Side-chain substitutions in an antibody Fv against a 2'-5' RNA ligase superfamily protein

The target is a 2'-5' RNA ligase superfamily protein from Halobacteria.

Target sequence: MYSVNVPVPGRVRTLANGLYPDLVSFEHVREEHSCLLKRLGEADHVAQLQHRAHRALEGTPAVEARITGIEYFAEPPLGSAPVVYFAVESPGLESIHANLAETFDPVDDLEGDDYVPHVTLARGGDLETAKRLAGREIEPIRWTVSELEFWDGTEKLSVSRVTLE

Starting Fv: VH: EVQLVESGGGLVQPGRSLRLSCTASGFTVSKYFMDWVRQAPGKGLEWVAEIRTIVGEIHTEYAESVKGRFTISRDDSKSIVYLQMNSLRTEDTALYYCTRGLTNKQYPNQKYGMDVWGKGTTVTVSS VL: DIQMTQSPSSVSASVGDRVTITCRASQSVNKYFNWYQQKPGKAPKLLIYKYYKLHSGVPSRFSGSGSGTDFTLTISSLQPEDFASYFCQQTRLHPLTFGGGTKVEME

Backbone model:
């Protein structure tokens, strides 16, 4: 249940929180927002997993990321459907993901060439509602990703941070 | 090998009908966007129609210029996509391509480019 | 509908030249933007999807860039087999739409 995550800036969280009235009909509305970069799996020895992640990220440059709109996954491979999210466009994050996939086996159907960086807003609900939300314009948000988190998905906390160059 | 082969084109008079067939091999047609794209002589590319299964339901879309006249369908057991073209007009004269859409395997409702094209079948609508 | 405005409509170029083709969408297409090459008498061939990703087998002299509404295809050093027509396309919203094409021809 460990991952490397991309922290999102406060502006992205503010935008997400402003959408709450439009999201209330979904079964699950996210209150914490982040962008998952790579799943690392379970570990008997967390420190060893963390060390491997830090080594794989050594020398990685900071990259640009951009929120470009609302999209949805009609048929996500896991969990309730649909998933409504902010689309994150970042060739840099896709590149970092690919590099991490060389060290950590990619999760089939979720990672590698099929990886889609995103910030989940809500899931489990009416597909037509998701489609209407995806048709809305939002103000683009750009930021530099200079830091990543080693994340414990079970305890829901950041174990460490990695500063990018 | 992934392949698309179109057939059913020909010379017809305005107001008549044709049915185009696209035989697919090397993949499961119901798992992909399948589109018809046409190209009039010396002209650019025009999207015509699309068929796709999303959440177990068949979805179809049409260009406005053909809506109400053309019907896209498919026979999954034969791996064939059809384009029934009724009330043909001279402006429907074109080379008709069958195409397969590139999608994200995890998120199949995301449409990328068209990664497989047939060689096309010619439809000529002329008096 | 999303209009795709492609320019220039034609380019006269020599082998070894750098060729740049642009395409503008009338509204944002996010990452759902593609480039195709079409040679006379042949079907179009996918070059680039997701505005920057090279399709399998496409030479590295081709590159794509841009974001949202403005996109560029670059051929860094034109080869004899690159004389062809090039089309942009958006796949964000129906109807799917193509640009008008750019013919790259020998001069």
């Amino acid at each position: 249940m460990y991952s490397v995550n991309v922290p999102v800036p406060g502006r992205v969280r503010t935008l997400a929180n402003g959408l709450y009235p439009d999201l209330v009909s979904f079964e699950h509305v996210r209150e914490e927002h982040s962008c998952l970069l790579k799943r690392l799996g379970e570990a008997d020895h967390v420190a060893q997993l963390q060390h491997r992640a830090h080594r794989a990220l050594e020398g990685t440059p900071a990259v640009e990321a951009r929120i470009t709109g609302i999209e949805y996954f009609a048929e996500p491979p896991l969990g309730s459907a649909p998933v409504v999210y902010f689309a994150v466009e970042s060739p840099g994050l896709e590149s970092i993901h690919a590099n991490l996939a060389e060290t950590f086996d990619p999760v089939d159907d979720l990672e590698g060439d099929d990886y889609v960086p995103h910030v989940t807003l809500a899931r489990g609900g009416d597909l037509e509602t998701a489609k209407r939300l995806a048709g809305r314009e939002i103000e683009p948000i750009r930021w530099t990703v200079s830091e990543l988190e080693f994340w414990d998905g079970t305890e829901k906390l950041s174990v460490s941070r990695v500063t990018l160059e | 090998e992934v392949q698309l082969v179109e057939s059913g084109g020909g010379l017809v008079q305005p107001g008549r009908s044709l049915r185009l067939s696209c035989t697919a091999s090397g993949f499961t047609v119901s798992k992909y966007f399948m589109d018809w794209v046409r190209q009039a002589p010396g002209k650019g590319l025009e999207w015509v129609a699309e068929i796709r299964t999303i959440v177990g339901e068949i979805h179809t879309e049409y260009a406005e210029s053909v809506k109400g006249r053309f019907t896209i369908s498919r026979d999954d057991s034969k791996s064939i996509v059809y384009l029934q073209m009724n009330s043909l007009r001279t402006e429907d004269t074109a080379l008709y391509y069958c195409t397969r859409g590139l999608t994200n395997k995890q998120y199949p409702n995301q449409k990328y480019g068209m990664d497989v094209w047939g060689k096309g079948t010619t439809v000529t609508v002329s008096s | 509908d999303i209009q795709m405005t492609q320019s220039p409509s034609s380019v006269s170029a020599s082998v070894g030249d750098r060729v740049t083709i642009t395409c503008r969408a009338s509204q944002s297409v996010n990452k759902y933007f593609n480039w195709y090459q079409q040679k006379p008498g042949k079907a179009p061939k996918l070059l680039i999807y997701k505005y920057y990703k090279l399709h399998s087998g496409v030479p590295s002299r081709f590159s794509g860039s841009g974001s949202g509404t403005d996109f560029t295809l670059t051929i860094s050093s034109l080869q004899p087999e690159d004389f062809a027509s090039y089309f942009c396309q958006q796949t964000r919203l129906h109807p799917l739409t193509f640009g008008g094409g750019t013919k790259v021809e020998m001069e």

The site centres on the target strand bearing Glu71, Tyr72 and Phe73 and the loop that follows, Ala74 to Pro77. Other segments contribute Tyr85, Pro91 and several acidic residues, including Glu89, Glu94, Asp109 and Asp114. Antibody residues are marked VH or VL and numbered sequentially along each chain; the rest belong to the target.

All structures and outcomes here come from computed predictions, not from measurements. Each mutant is made from and compared with the working design, the best so far, which is initially the starting Fv.

1. With tyrosine in place of VH Asn109 and serine in place of VH Gln110, the Fv is predicted to perform worse than the working design. In CDR-H3, the asparagine hydrogen-bonds to the backbone of target Tyr72 and Ala74, and the glutamine to Tyr85. Serine may be too short for that bond, but the mutant cannot be placed reliably, and neither substitution can be blamed alone.

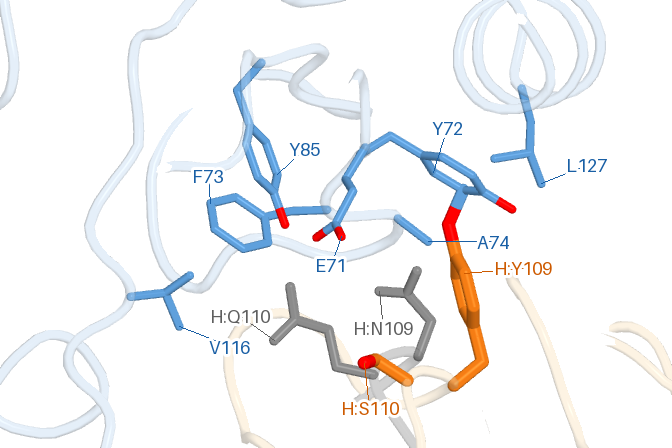
VH Asn109 to tyrosine and VH Gln110 to serine near target Tyr72, Ala74 and Tyr85, with old side chains gray, new ones orange and target residues blue. Each close-up shows one of several predicted models, with close polar atoms joined by dashes; a bond that most other predictions lack is treated as absent in the text.

2. When alanine is introduced in place of VL Lys50, predicted binding weakens. This CDR-L2 lysine forms a salt bridge with target Glu94. The mutant's position is uncertain, but alanine has neither the charge nor the reach for that pairing, which probably explains the loss.

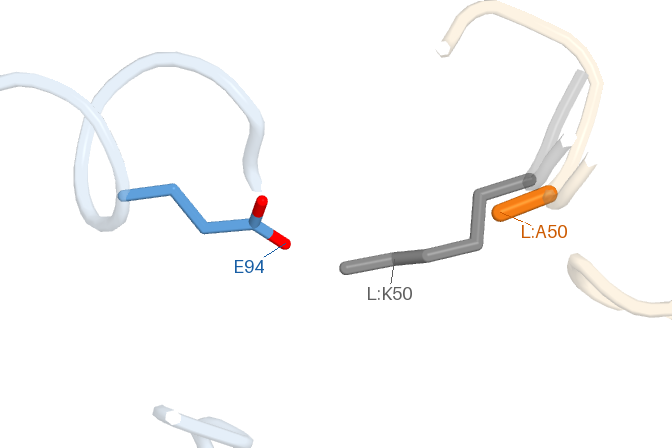
Alanine in place of VL Lys50, beside target Glu94.

3. The mutant with methionine in place of VL Tyr52 is expected to associate less readily than the working design. The tyrosine, also in CDR-L2, rests against target Pro91 and hydrogen-bonds to Glu94. No dependable model of the new complex emerges, though a flat ring plausibly suits the proline better than a flexible chain does.

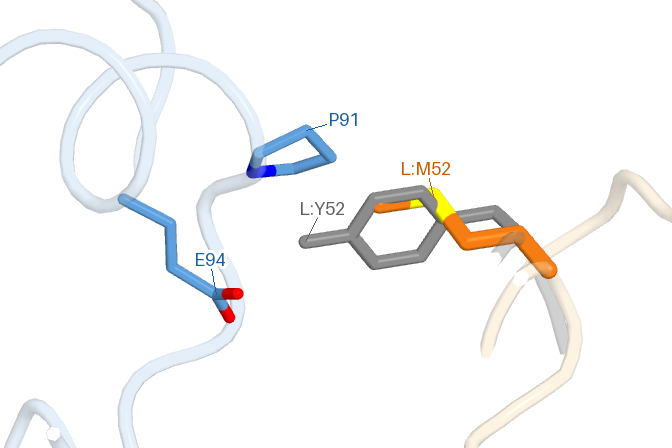
Methionine in place of VL Tyr52, with target Pro91 and Glu94.

4. In terms of predicted binding, asparagine in place of VH Ile54 with lysine in place of VL Tyr51 is a step backward. The CDR-H2 isoleucine only grazes target Ala74 and Glu75, as the CDR-L2 tyrosine does Glu89 and Pro91. These light contacts do not explain the result, and the mutant's own are unresolved.

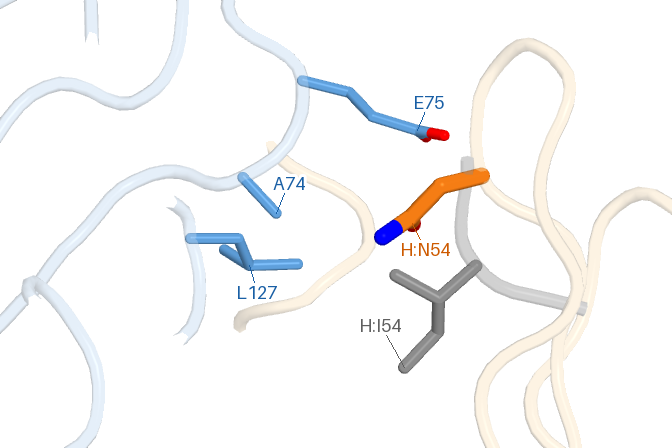
Asparagine in place of VH Ile54, near target Ala74, Glu75 and Leu127.

5. The form with phenylalanine in place of VH Asn109 and lysine in place of VL Tyr32 is computed to perform far worse than the working design. Phenylalanine cannot reproduce the asparagine's side-chain hydrogen bonds, and CDR-L1 loses a tyrosine that both touches and hydrogen-bonds to target Glu71. Without a trustworthy structure or separate mutants, the cost cannot be apportioned.

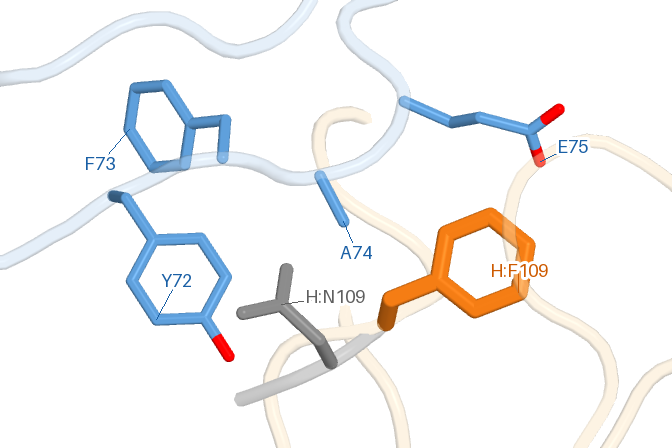
Phenylalanine in place of VH Asn109, alongside target Tyr72 through Glu75.

6. When alanine is put in place of VH Pro108 and leucine in place of VL Tyr32, modelled binding weakens. The proline merely brushes target Glu75 but may stiffen CDR-H3, while leucine has no hydroxyl to offer Glu71. Either could matter; how this mutant sits is unclear.

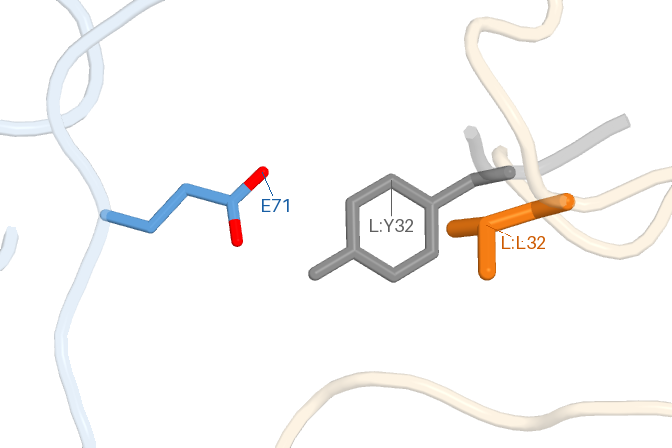
Leucine in place of VL Tyr32, beside target Glu71.

7. With arginine in place of VL Asn30 and phenylalanine in place of VL Tyr52, the Fv is predicted to associate far more readily, and it becomes the working design. The CDR-L1 asparagine hydrogen-bonds to target Glu71. Arginine instead forms a salt bridge there, lies against Gly69, and hydrogen-bonds to the backbone of Ile70, Ala134 and Arg136. Phenylalanine gives up the tyrosine's hydrogen bond to Glu94 but packs against it and Pro91. Elsewhere, VH Lys105 loses a backbone hydrogen bond to target Asp114. Arginine's reach and multiple hydrogen-bond donors plausibly help, although the two substitutions arrive together.

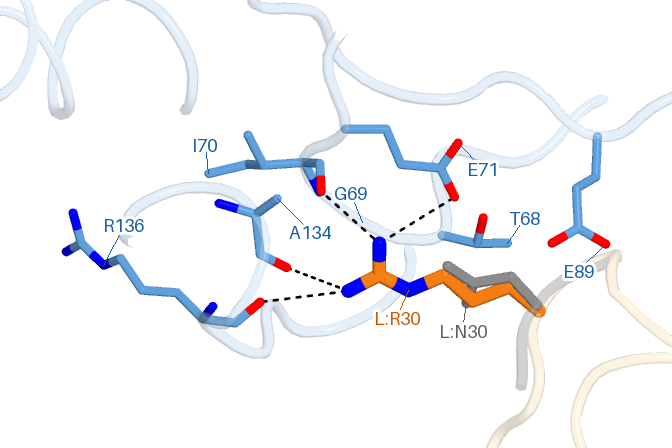
Arginine in place of VL Asn30, among target Gly69, Ile70, Glu71, Ala134 and Arg136.

8. For predicted binding, tyrosine in place of VH Gln106 with asparagine back in place of VL Arg30 is a large step backward. The mutant, which has no reliable bound structure, removes both the arginine's network and a glutamine nestled against target Pro77, Asp109 and Leu110. This fits an important role for the arginine, but the bulky tyrosine may also contribute.

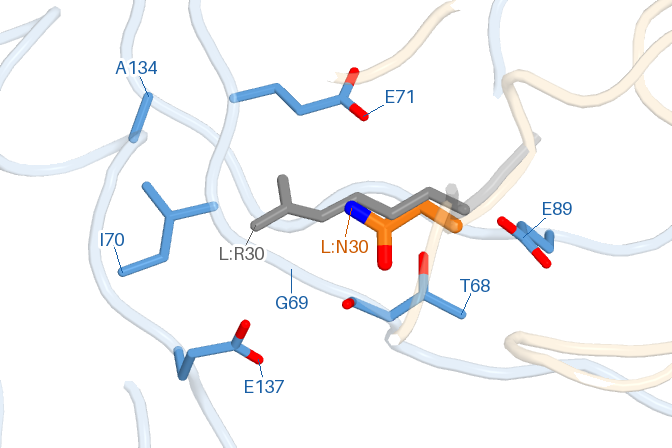
Asparagine in place of VL Arg30, near target Gly69, Ile70, Glu71 and Ala134.

9. The form with glutamine in place of VH His59 and alanine in place of VL Lys31 is predicted to perform better, and both substitutions are kept. The CDR-H2 histidine just reaches target Lys131, whereas glutamine makes no lasting contact. In CDR-L1, alanine retains the lysine's packing against target Glu89 without its backbone hydrogen bond. VH Gln110 also gains contact with target Phe73. These small shifts do not clearly explain the gain.

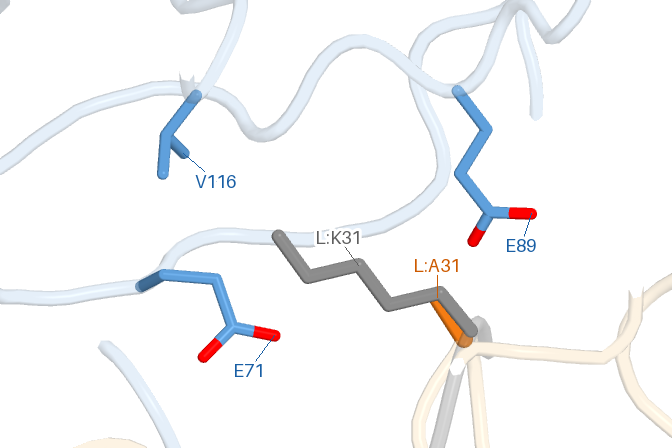
Alanine in place of VL Lys31, with target Glu71 and Glu89.

10. When alanine is introduced in place of VH Tyr107, computed binding improves, and the substitution joins the working design. The tyrosine lies across target Phe73, Pro76, Pro77 and Val116; alanine touches only Phe73. Its CDR-H3 neighbours, however, gain packing: VH Lys105 against target Asp109, VH Gln106 against Phe73, and VH Asn109 against Tyr72, although VH Gln110 leaves Phe73. A small side chain probably lets the loop settle more closely.

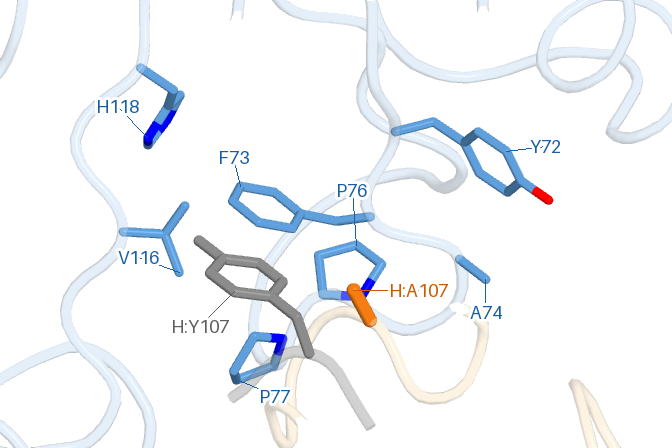
Alanine in place of VH Tyr107, among target Phe73, Pro76, Pro77 and Val116.

11. The mutant with arginine in place of VH Lys105 is expected to associate about as readily as the working design. Lysine already touches target Asp109 and Asp114 and forms a salt bridge with the former. Arginine bridges to both without evident benefit, suggesting that either positive side chain suits this acidic patch. Lysine stays.

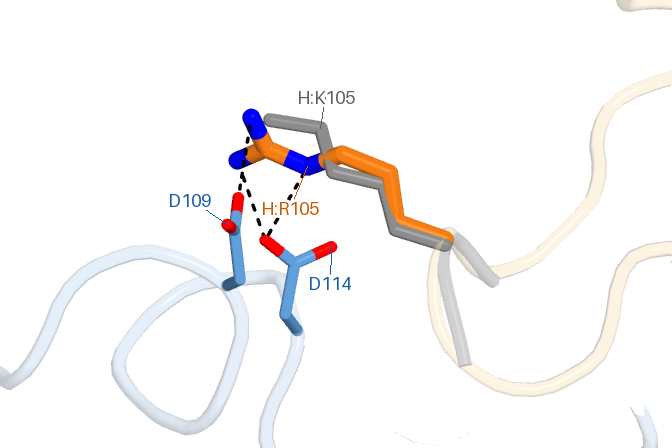
Arginine in place of VH Lys105, beside target Asp109 and Asp114.

12. In terms of predicted binding, arginine in place of VH Gln106 with histidine in place of VH Gln110 is neither a gain nor a loss. Arginine keeps contact with target Phe73 and Leu110, trading Pro77 and a backbone hydrogen bond with Glu75 for packing against Asp114 and Val116. Histidine preserves the hydrogen bond to Tyr85 but not that to the Tyr72 backbone. The exchanges appear to balance, and neither is adopted.

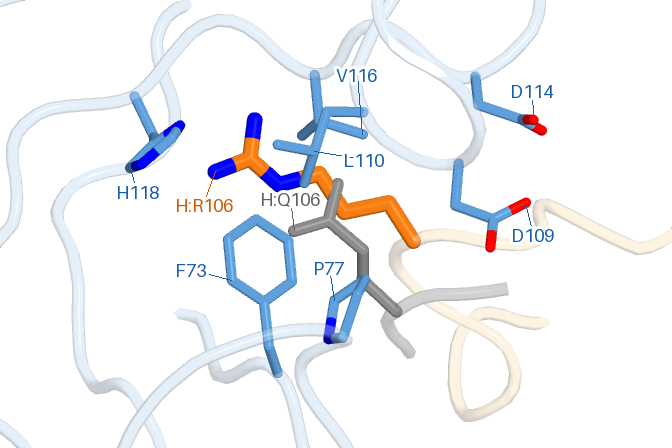
Arginine in place of VH Gln106, among target Phe73, Pro77, Leu110, Asp114 and Val116.

13. With tyrosine in place of VH Asn109 and arginine in place of VL Tyr32, the Fv is modelled as performing on a par with the working design, which is retained. The new tyrosine keeps contact with target Ala74 and leaves Tyr72 to touch and hydrogen-bond to Glu75, while VH Val55 loses its backbone bond to that glutamate. Arginine engages Glu71 through a salt bridge, perhaps compensating for the old tyrosine's hydrogen bond and packing.

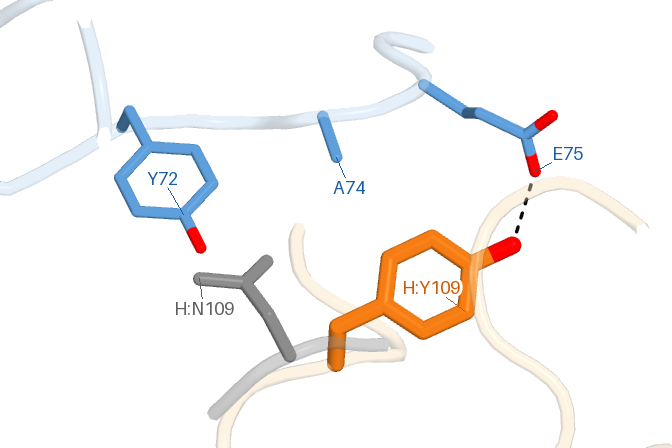
Tyrosine in place of VH Asn109, near target Tyr72, Ala74 and Glu75.

14. When arginine is put in place of VH Pro108 and phenylalanine in place of VH Asn109, predicted binding is essentially unchanged, and neither is kept. Proline packs against target Glu75, which arginine only skims. Phenylalanine holds Ala74 and exchanges Tyr72 for Glu75, and VH Val55 again loses its backbone bond. An aromatic ring is thus tolerated here, so the losses in mutants 1 and 5 may reflect the accompanying substitutions or the earlier background.

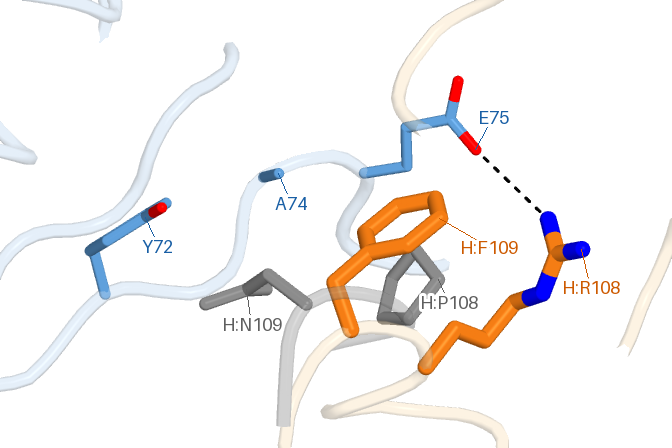
VH Pro108 to arginine and VH Asn109 to phenylalanine, near target Tyr72, Ala74 and Glu75.

15. The mutant with tyrosine in place of VH Phe33 is predicted to associate about as readily as the working design. Neither ring at this CDR-H1 position makes a persistent target contact, so the added hydroxyl presumably has little to offer. Phenylalanine stays.

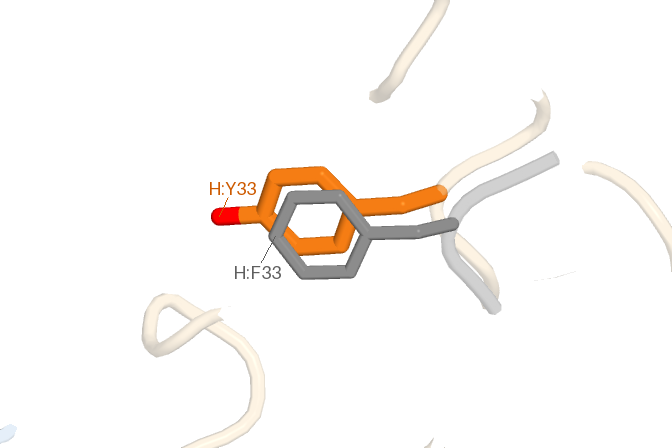
Tyrosine in place of VH Phe33, with no target residue close enough to draw.

The best design is mutant 10, predicted to bind far better than the starting Fv and modelled with a confident interface. It carries VH Gln59 and VH Ala107 together with VL Arg30, VL Ala31 and VL Phe52.

Final sequence: VH: EVQLVESGGGLVQPGRSLRLSCTASGFTVSKYFMDWVRQAPGKGLEWVAEIRTIVGEIQTEYAESVKGRFTISRDDSKSIVYLQMNSLRTEDTALYYCTRGLTNKQAPNQKYGMDVWGKGTTVTVSS VL: DIQMTQSPSSVSASVGDRVTITCRASQSVRAYFNWYQQKPGKAPKLLIYKYFKLHSGVPSRFSGSGSGTDFTLTISSLQPEDFASYFCQQTRLHPLTFGGGTKVEME

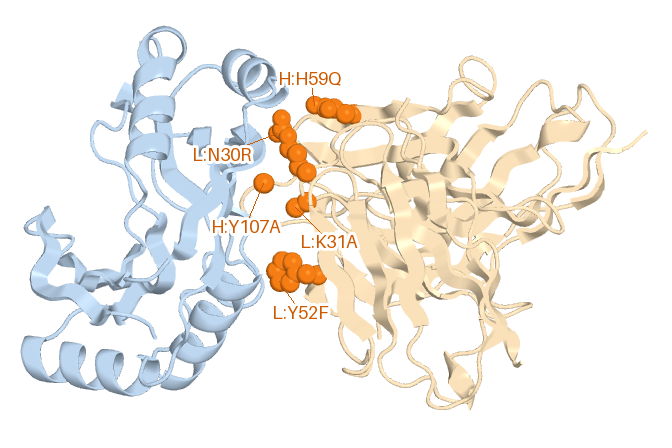
The final complex, with the target pale blue, the Fv pale orange and side chains that differ from the start as orange spheres.

The predictions favor a VL that meets the target's glutamates with positive charges and hydrogen-bond donors. Arginine at VL 30 reaches Glu71 and nearby backbone, tyrosine or possibly arginine at VL 32 also engages Glu71, and lysine at VL 50 pairs with Glu94. VL Lys53 and VL Arg92, both untested, add salt bridges to Glu94 and Glu137 respectively. VL 52 appears to need an aromatic ring against Pro91, while VL 31 can be small.

In CDR-H3, they favor alanine over tyrosine at VH 107 and accept lysine or arginine at VH 105, beside target Asp109 and Asp114. Glutamine or histidine at VH 110 can reach Tyr85, and VH 109 appears more permissive. The substitutions to avoid, as predicted, are those that remove the charge at VL 50 or the ring at VL 52 and, on the weaker evidence of paired changes, those that shorten VL Arg30 or VH Gln110 or put leucine or lysine at VL 32.